# Reshaping a minibinder against a Thermotogae NADH dehydrogenase

Our target was an NADH dehydrogenase from Thermotogae, or possibly one domain of it. Its binding site combined helices, a strand and neighboring loops.

Here is the target: MSKVKVEICVGTTCHIMGSYALVDTLESLPSWIKEKIDYKLSPCFDVCHGHMKPPIVKVEGQYYENMTPDDLKRVIMEILERGDKI

And here is the 94-residue minibinder we started from: SKVLGRFFKAVDDFLLPLIEQSDKKTTRKIIKSVVKSIFEMGEKGMSKEEFAELVAKNLSKILGKDKEELKKELMEKLKDLDEEDMEIVRKIFN

Backbone model:
Amino acid sequence: MSKVKVEICVGTTCHIMGSYALVDTLESLPSWIKEKIDYKLSPCFDVCHGHMKPPIVKVEGQYYENMTPDDLKRVIMEILERGDKI
Amino acid sequence: SKVLGRFFKAVDDFLLPLIEQSDKKTTRKIIKSVVKSIFEMGEKGMSKEEFAELVAKNLSKILGKDKEELKKELMEKLKDLDEEDMEIVRKIFN
């Protein structure tokens, strides 16, 4: 079963802007949802310096800016529903 | 700011190999420790060398790596930020 790929940027700028609240959000999801997610932590790349507003998350190859916990949950759930994974 | 971006990039370049060799729990400790050190640098008006010493000391405890080698690596990444640049950074975090 293919998992939803999530990368949370945890470089110093993204950390200051709240990236670890996003990590905590992923870790707080129900187990049946978490098992459908494969996430990793990545250093911030140049995208955080002025092109996009931190915190940055990459989900299934797509960059998302200015992410909140609610935004992250919404994006993940939409992808899971579209793929008939829930 | 352009100077702030250069500072964060230099610090993140120093952190990259450490994060690549660390699990998620250790990565969180590393990043949290370094960001705390950045705010302390601004609060206390630390020199570049004092900041690198603080970061290296704390990361040596987390990773078990040699403090002087960590300090040397961070100072190398920060070499192109002069004292005027560092004062700009410190003021942002004070």
């Amino acid at each position: 079963m293919s998992k939803v790929k999530v990368e949370i940027c945890v470089g110093t700028t993204c950390h200051i802007m709240g990236s670890y609240a996003l990590v905590d959000t992923l870790e707080s999801l129900p187990s049946w949802i978490k098992e459908k997610i494969d996430y990793k932590l990545s250093p911030c790349f140049d995208v955080c310096h002025g092109h996009m507003k931190p915190p940055i998350v990459k989900v299934e190859g797509q960059y998302y800016e200015n992410m909140t916990p609610d935004d992250l949950k919404r994006v993940i759930m939409e992808i899971l529903e579209r793929g008939d994974k829930i | 700011s352009k100077v702030l971006g250069r500072f964060f990039k230099a610090v993140d370049d120093f952190l990259l190999p450490l994060i690549e060799q660390s699990d998620k729990k250790t990565t969180r400790k590393i990043i949290k420790s370094v960001v705390k050190s950045i705010f302390e640098m601004g609060e206390k008006g630390m020199s570049k060398e004092e900041f690198a010493e603080l970061v290296a000391k704390n990361l040596s405890k987390i990773l078990g790596k040699d403090k002087e080698e960590l300090k040397k690596e961070l100072m190398e990444k920060l070499k192109d930020l002069d004292e005027e640049d560092m004062e700009i950074v410190r003021k942002i975090f004070n």

The binder's first helix lay against target G11, T12, I16 and P43. Its second ran from the target's strand residues Y39 and L41 across a helical surface formed by D24, Y20, H15, I16 and T12. A script made each candidate by changing the running best. All the structures and binding effects you'll meet were computed by a structure prediction model, so take them as plausible guesses rather than measurements.

## R28G

Let's begin in helix 2 with R28G, which brought a predicted loss. The arginine had formed a salt bridge with target D24 and rested against target Y20, with a backbone hydrogen bond to that tyrosine. With glycine, the binder could not be placed reliably. Removing the side chain presumably cost both charge pairing and packing.

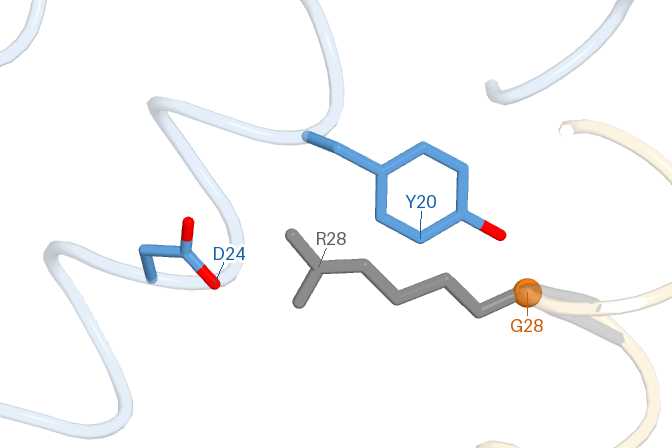
R28G is overlaid on the earlier pose beside target Y20 and D24, with the old side chain in gray, the new residue in orange and target residues in blue. Dashes in these pictures mark polar contacts in a single prediction; the description keeps to bonds found in a majority of the models.

## V35S

With V35S, further along helix 2, predicted affinity fell. The valine had nestled against target T12, H15 and I16, whereas the serine version had no dependable binding position. A small polar group probably made a poor partner for that partly greasy patch.

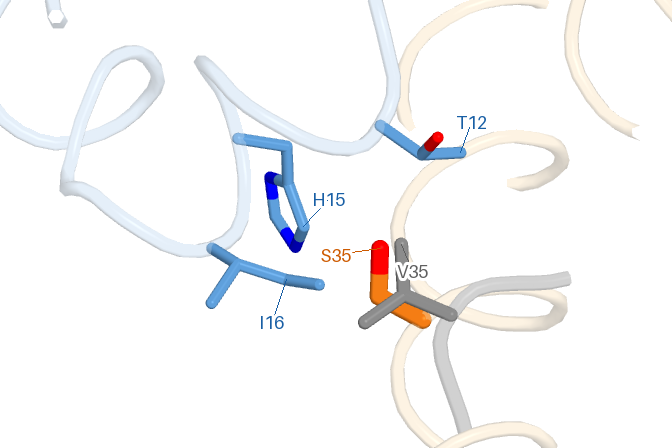
V35S is shown with target T12, H15 and I16.

## I38Q

One helical turn later, I38Q produced a predicted loss. Isoleucine had leaned on target T12, and with glutamine the docking became uncertain. An amide may have suited the threonine's methyl group less well than a hydrocarbon did.

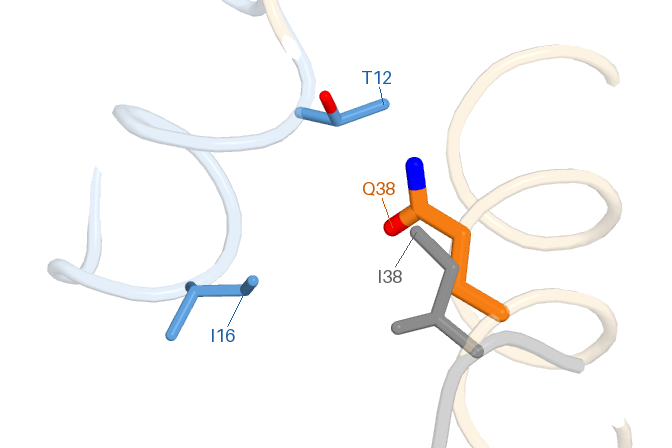
I38Q appears beside target T12 and I16.

## V34Y

V34Y, also in helix 2, lowered predicted affinity. Valine had only grazed target T12, yet the tyrosine candidate had no convincing fit. Perhaps there was too little room for the ring.

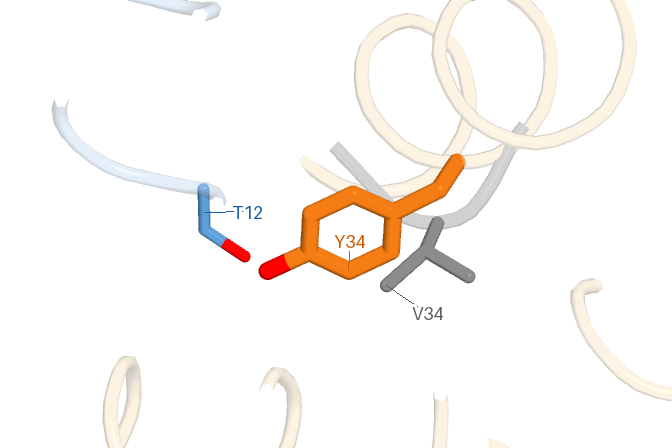
V34Y is shown near target T12.

## I31M

I31M gave a large predicted gain and became the running best. In the middle of helix 2, isoleucine had contacted target H15 and Y20. Methionine kept both and also reached target G11 and T12, although binder V35 and I38 lost their packing against that threonine. A longer, unbranched, flexible side chain apparently followed this surface better.

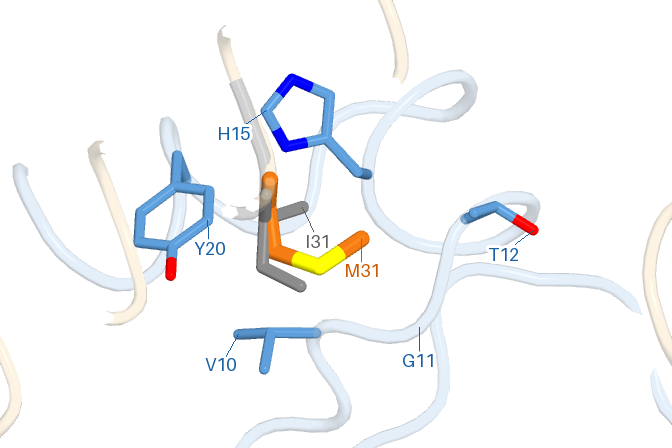
I31M appears among target V10, G11, T12, H15 and Y20.

## D12S

Over in helix 1, D12S sent predicted affinity sharply down. The aspartate had sat against target G11 and T12, hydrogen bonding to both the backbone and side chain of the threonine. The serine version could not be positioned with confidence. Shorter and uncharged, serine probably could not reproduce those bonds.

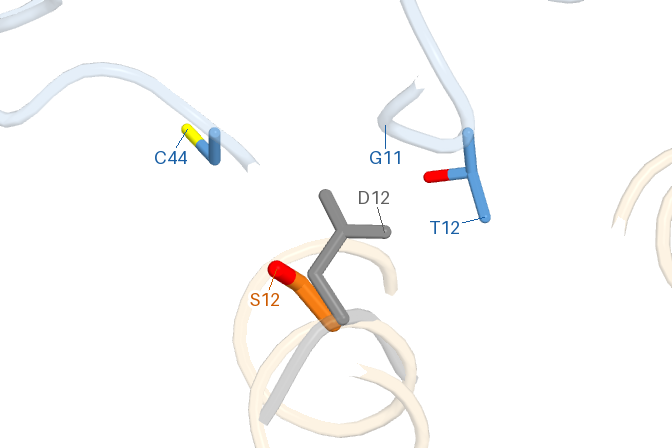
D12S is overlaid on the earlier pose with target G11, T12 and C44.

## V11E/L16F/R28K

The combination V11E/L16F/R28K caused a large predicted loss. In helix 1, V11 had brushed target T12 and L16 had met target P43, while R28 in helix 2 had engaged target Y20 and D24. No trustworthy arrangement emerged afterward. The added charge, the bulkier ring or the shorter basic side chain could each have contributed.

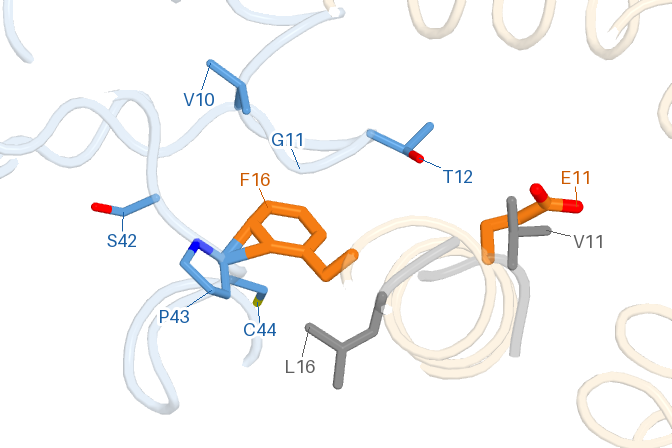
L16F and V11E are shown with target V10, G11, T12, S42, P43 and C44.

## D80G

D80G left predicted affinity essentially unchanged and was not kept. This binder loop position made no consistent contact with the target as either aspartate or glycine, which probably explains the indifference.

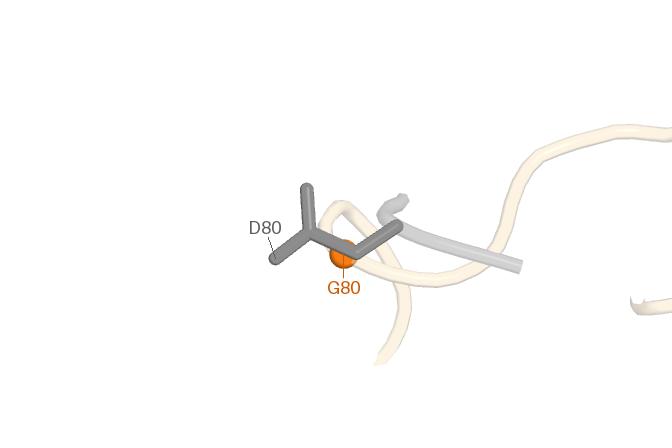
D80G is shown with no target residue close enough to draw.

## F8M

Predicted affinity rose with F8M, and the change joined I31M in the running best. Phenylalanine in helix 1 had touched target T12 and I16, and methionine retained only T12. Meanwhile, target H49 gained packing from binder K9 and a hydrogen bond from binder D12. Replacing the rigid ring may have let the helix settle toward that histidine, so the benefit possibly came through the neighbors.

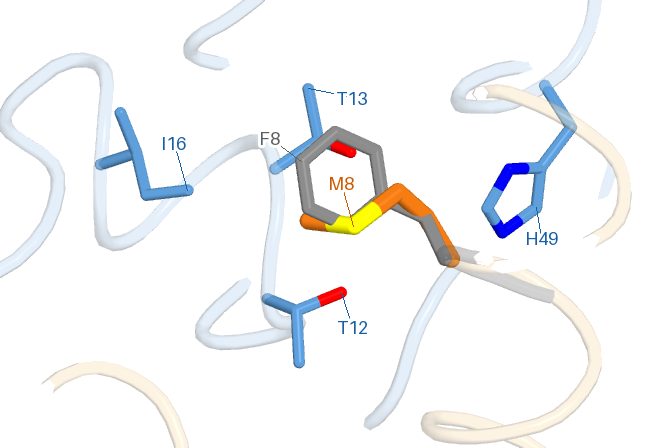
F8M appears with target T12, T13, I16 and H49.

## R28E

Back in helix 2, R28E made predicted affinity fall steeply. Glutamate preserved the packing and backbone hydrogen bond with target Y20, but the salt bridge to target D24 disappeared. That points toward charge: an attractive pair had given way to two acids that presumably repelled each other.

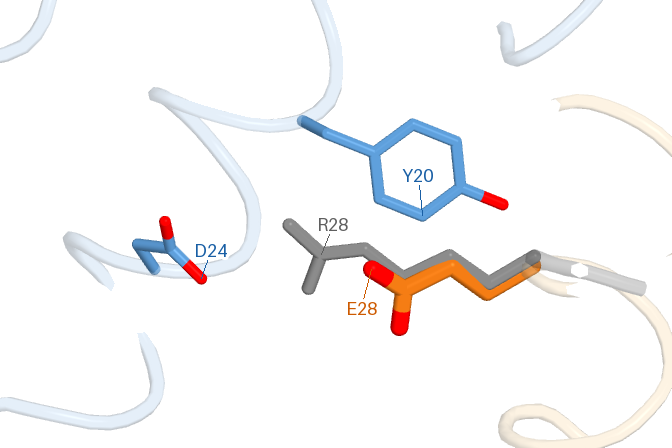
R28E is shown beside target Y20 and D24.

## L16A/E20M/K32H

L16A/E20M/K32H delivered a predicted gain, and all three changes were carried forward. In helix 1, alanine still touched target P43, as leucine had. Methionine reached that proline too, where glutamate had made no lasting contact, and binder I19 joined in. In helix 2, histidine merely skimmed target H15, like the lysine before it. A broader nonpolar cradle for the proline ring is a plausible explanation, but no change was tested alone.

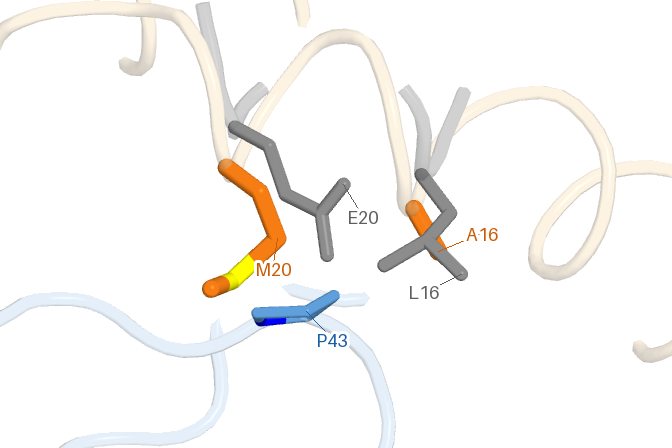
L16A and E20M appear with target P43.

## R28F

R28F resulted in a predicted loss. Phenylalanine maintained arginine's contacts with target Y20 but could not form the salt bridge to target D24. Elsewhere, binder M31 picked up contact with target H15, which had lapsed in the running best, and binder K24 lost its hydrogen bond to the backbone of target Y39. Packing alone seemed insufficient here, though a neutral ring was less costly than the acid had been.

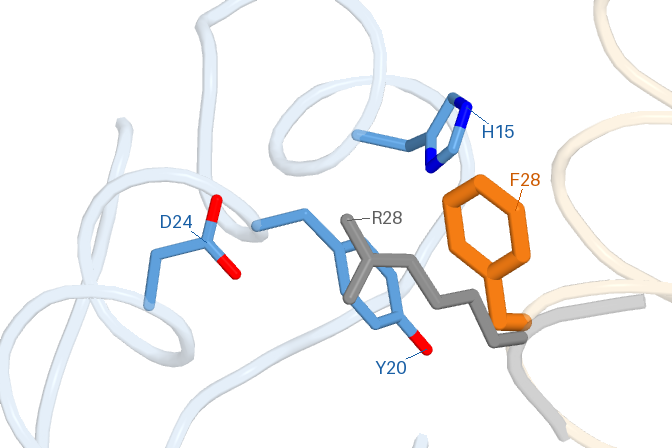
R28F is shown with target H15, Y20 and D24.

## K9T

With K9T in helix 1, predicted affinity held about level, so lysine stayed. Threonine lay against target H49, as lysine had, and added a hydrogen bond to it, while binder V11 lost contact with target T12. Those effects may have cancelled out.

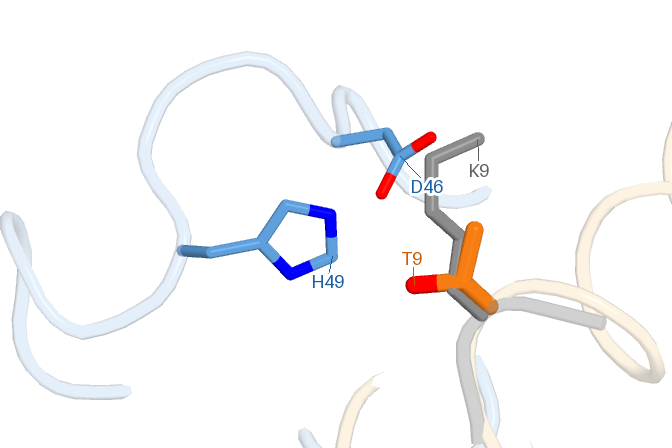
K9T appears near target D46 and H49.

## V34A/E43K/D66S

V34A/E43K/D66S made no appreciable difference to predicted affinity and was set aside. Alanine gave up valine's faint contact with target T12. Binder V35 gained packing on that threonine, while binder V11 lost it. Position 43 in helix 2 and position 66 in a binder loop had no stable target contact before or after, so little at the interface had changed.

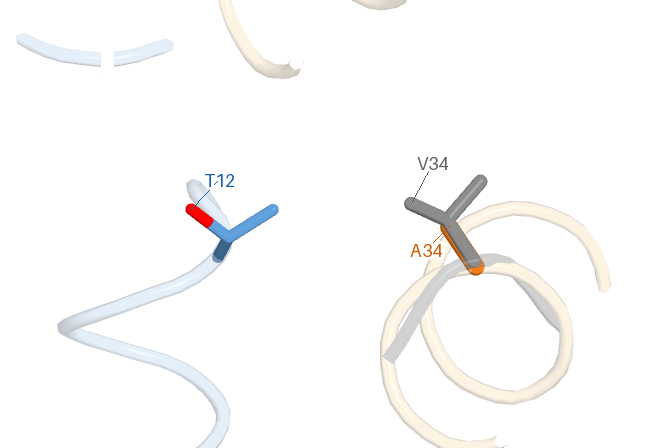
V34A is shown beside target T12.

## G5A

G5A, early in helix 1, was roughly neutral for predicted affinity and was not retained. Glycine had scarcely reached target H49, and alanine had no persistent partner. The position appeared to be peripheral.

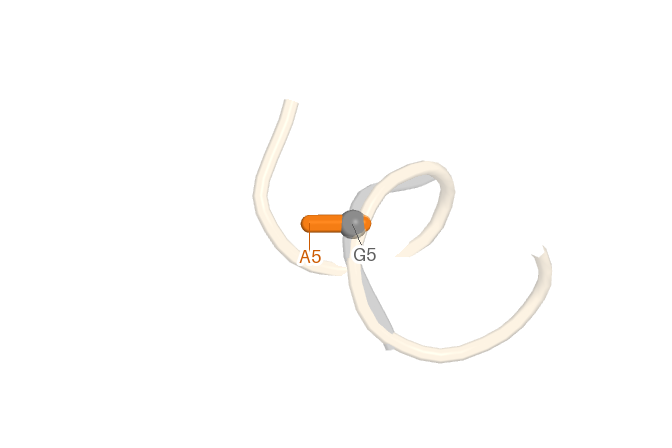
G5A is shown with no target residue near enough to draw.

## D12K/R28L/V34A

A large predicted loss followed D12K/R28L/V34A. Binder D12 had hydrogen bonded to target T12 and H49 and touched target G11 and C44. Binder R28 had paired with target D24, while binder V34 had only brushed target T12. The new binding geometry was unresolved. Earlier candidates make the changes at 12 and 28 the likelier causes, but we cannot divide the blame.

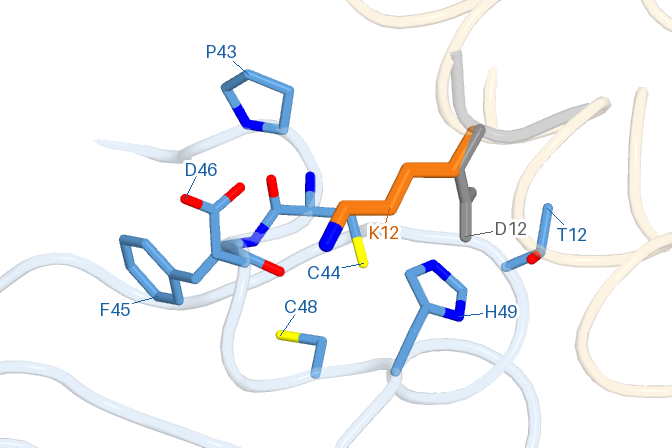
D12K is overlaid on the earlier pose among target residues including T12, P43, C44 and H49.

## K9G/K24R/V35M

Under K9G/K24R/V35M, predicted affinity fell a long way. Binder K9 had rested on target H49, and binder V35 on target H15 and I16. In helix 2, K24 had lain along target Y39 and L41 and hydrogen bonded to the tyrosine's backbone. No reliable placement was found for this candidate. Glycine may have loosened helix 1, or the larger side chains may have fitted badly, but the contacts cannot tell us which.

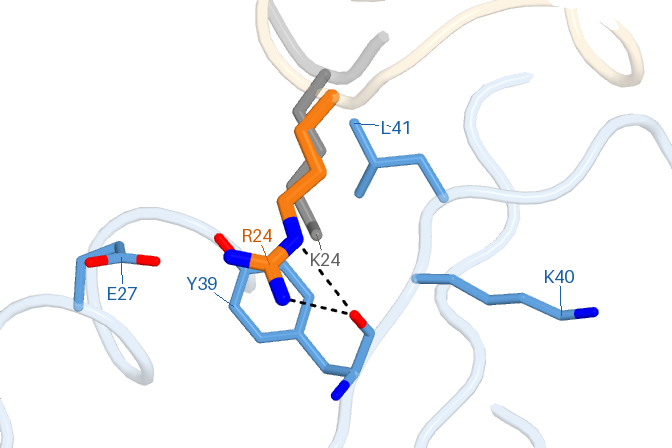
K24R appears with target E27, Y39, K40 and L41.

## F8M/L16A/E20M/I31M/K32H

The best design overall carried F8M/L16A/E20M/I31M/K32H. It showed a large predicted gain over the start, with a confidently modelled interface.

Here is its sequence: SKVLGRFMKAVDDFLAPLIMQSDKKTTRKIMHSVVKSIFEMGEKGMSKEEFAELVAKNLSKILGKDKEELKKELMEKLKDLDEEDMEIVRKIFN

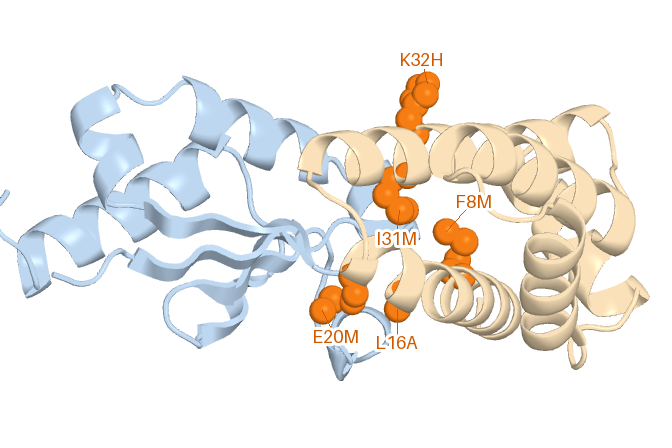
The whole final complex shows the target in pale blue and the binder in pale orange, with side chains that differ from the start as orange spheres.

## What the predictions favored

So what did this target want from a binder? The predictions favored two polar anchors: an aspartate at binder position 12, hydrogen bonding to target T12 and H49, and an arginine at 28, lying against target Y20 and pairing with target D24.

Around those anchors, they favored nonpolar packing. Flexible methionines suited binder positions 8 and 31, with M8 meeting target T12 and M31 ending up against target V10, G11 and T12. Binder A16, I19 and M20 together covered target P43. Binder V35 and I38 supplied hydrocarbon for target H15, I16 and T12. Binder K24 and T27 met the target's strand, and binder F39 and F93 met target I16, though none of these four was tested individually.

The predictions argued against giving up either anchor, especially by putting serine at binder position 12 or an acid at 28. They also disfavored polar replacements at 35 and 38 and a bulky ring at 34, while the candidates confined to fringe or distant positions made little difference.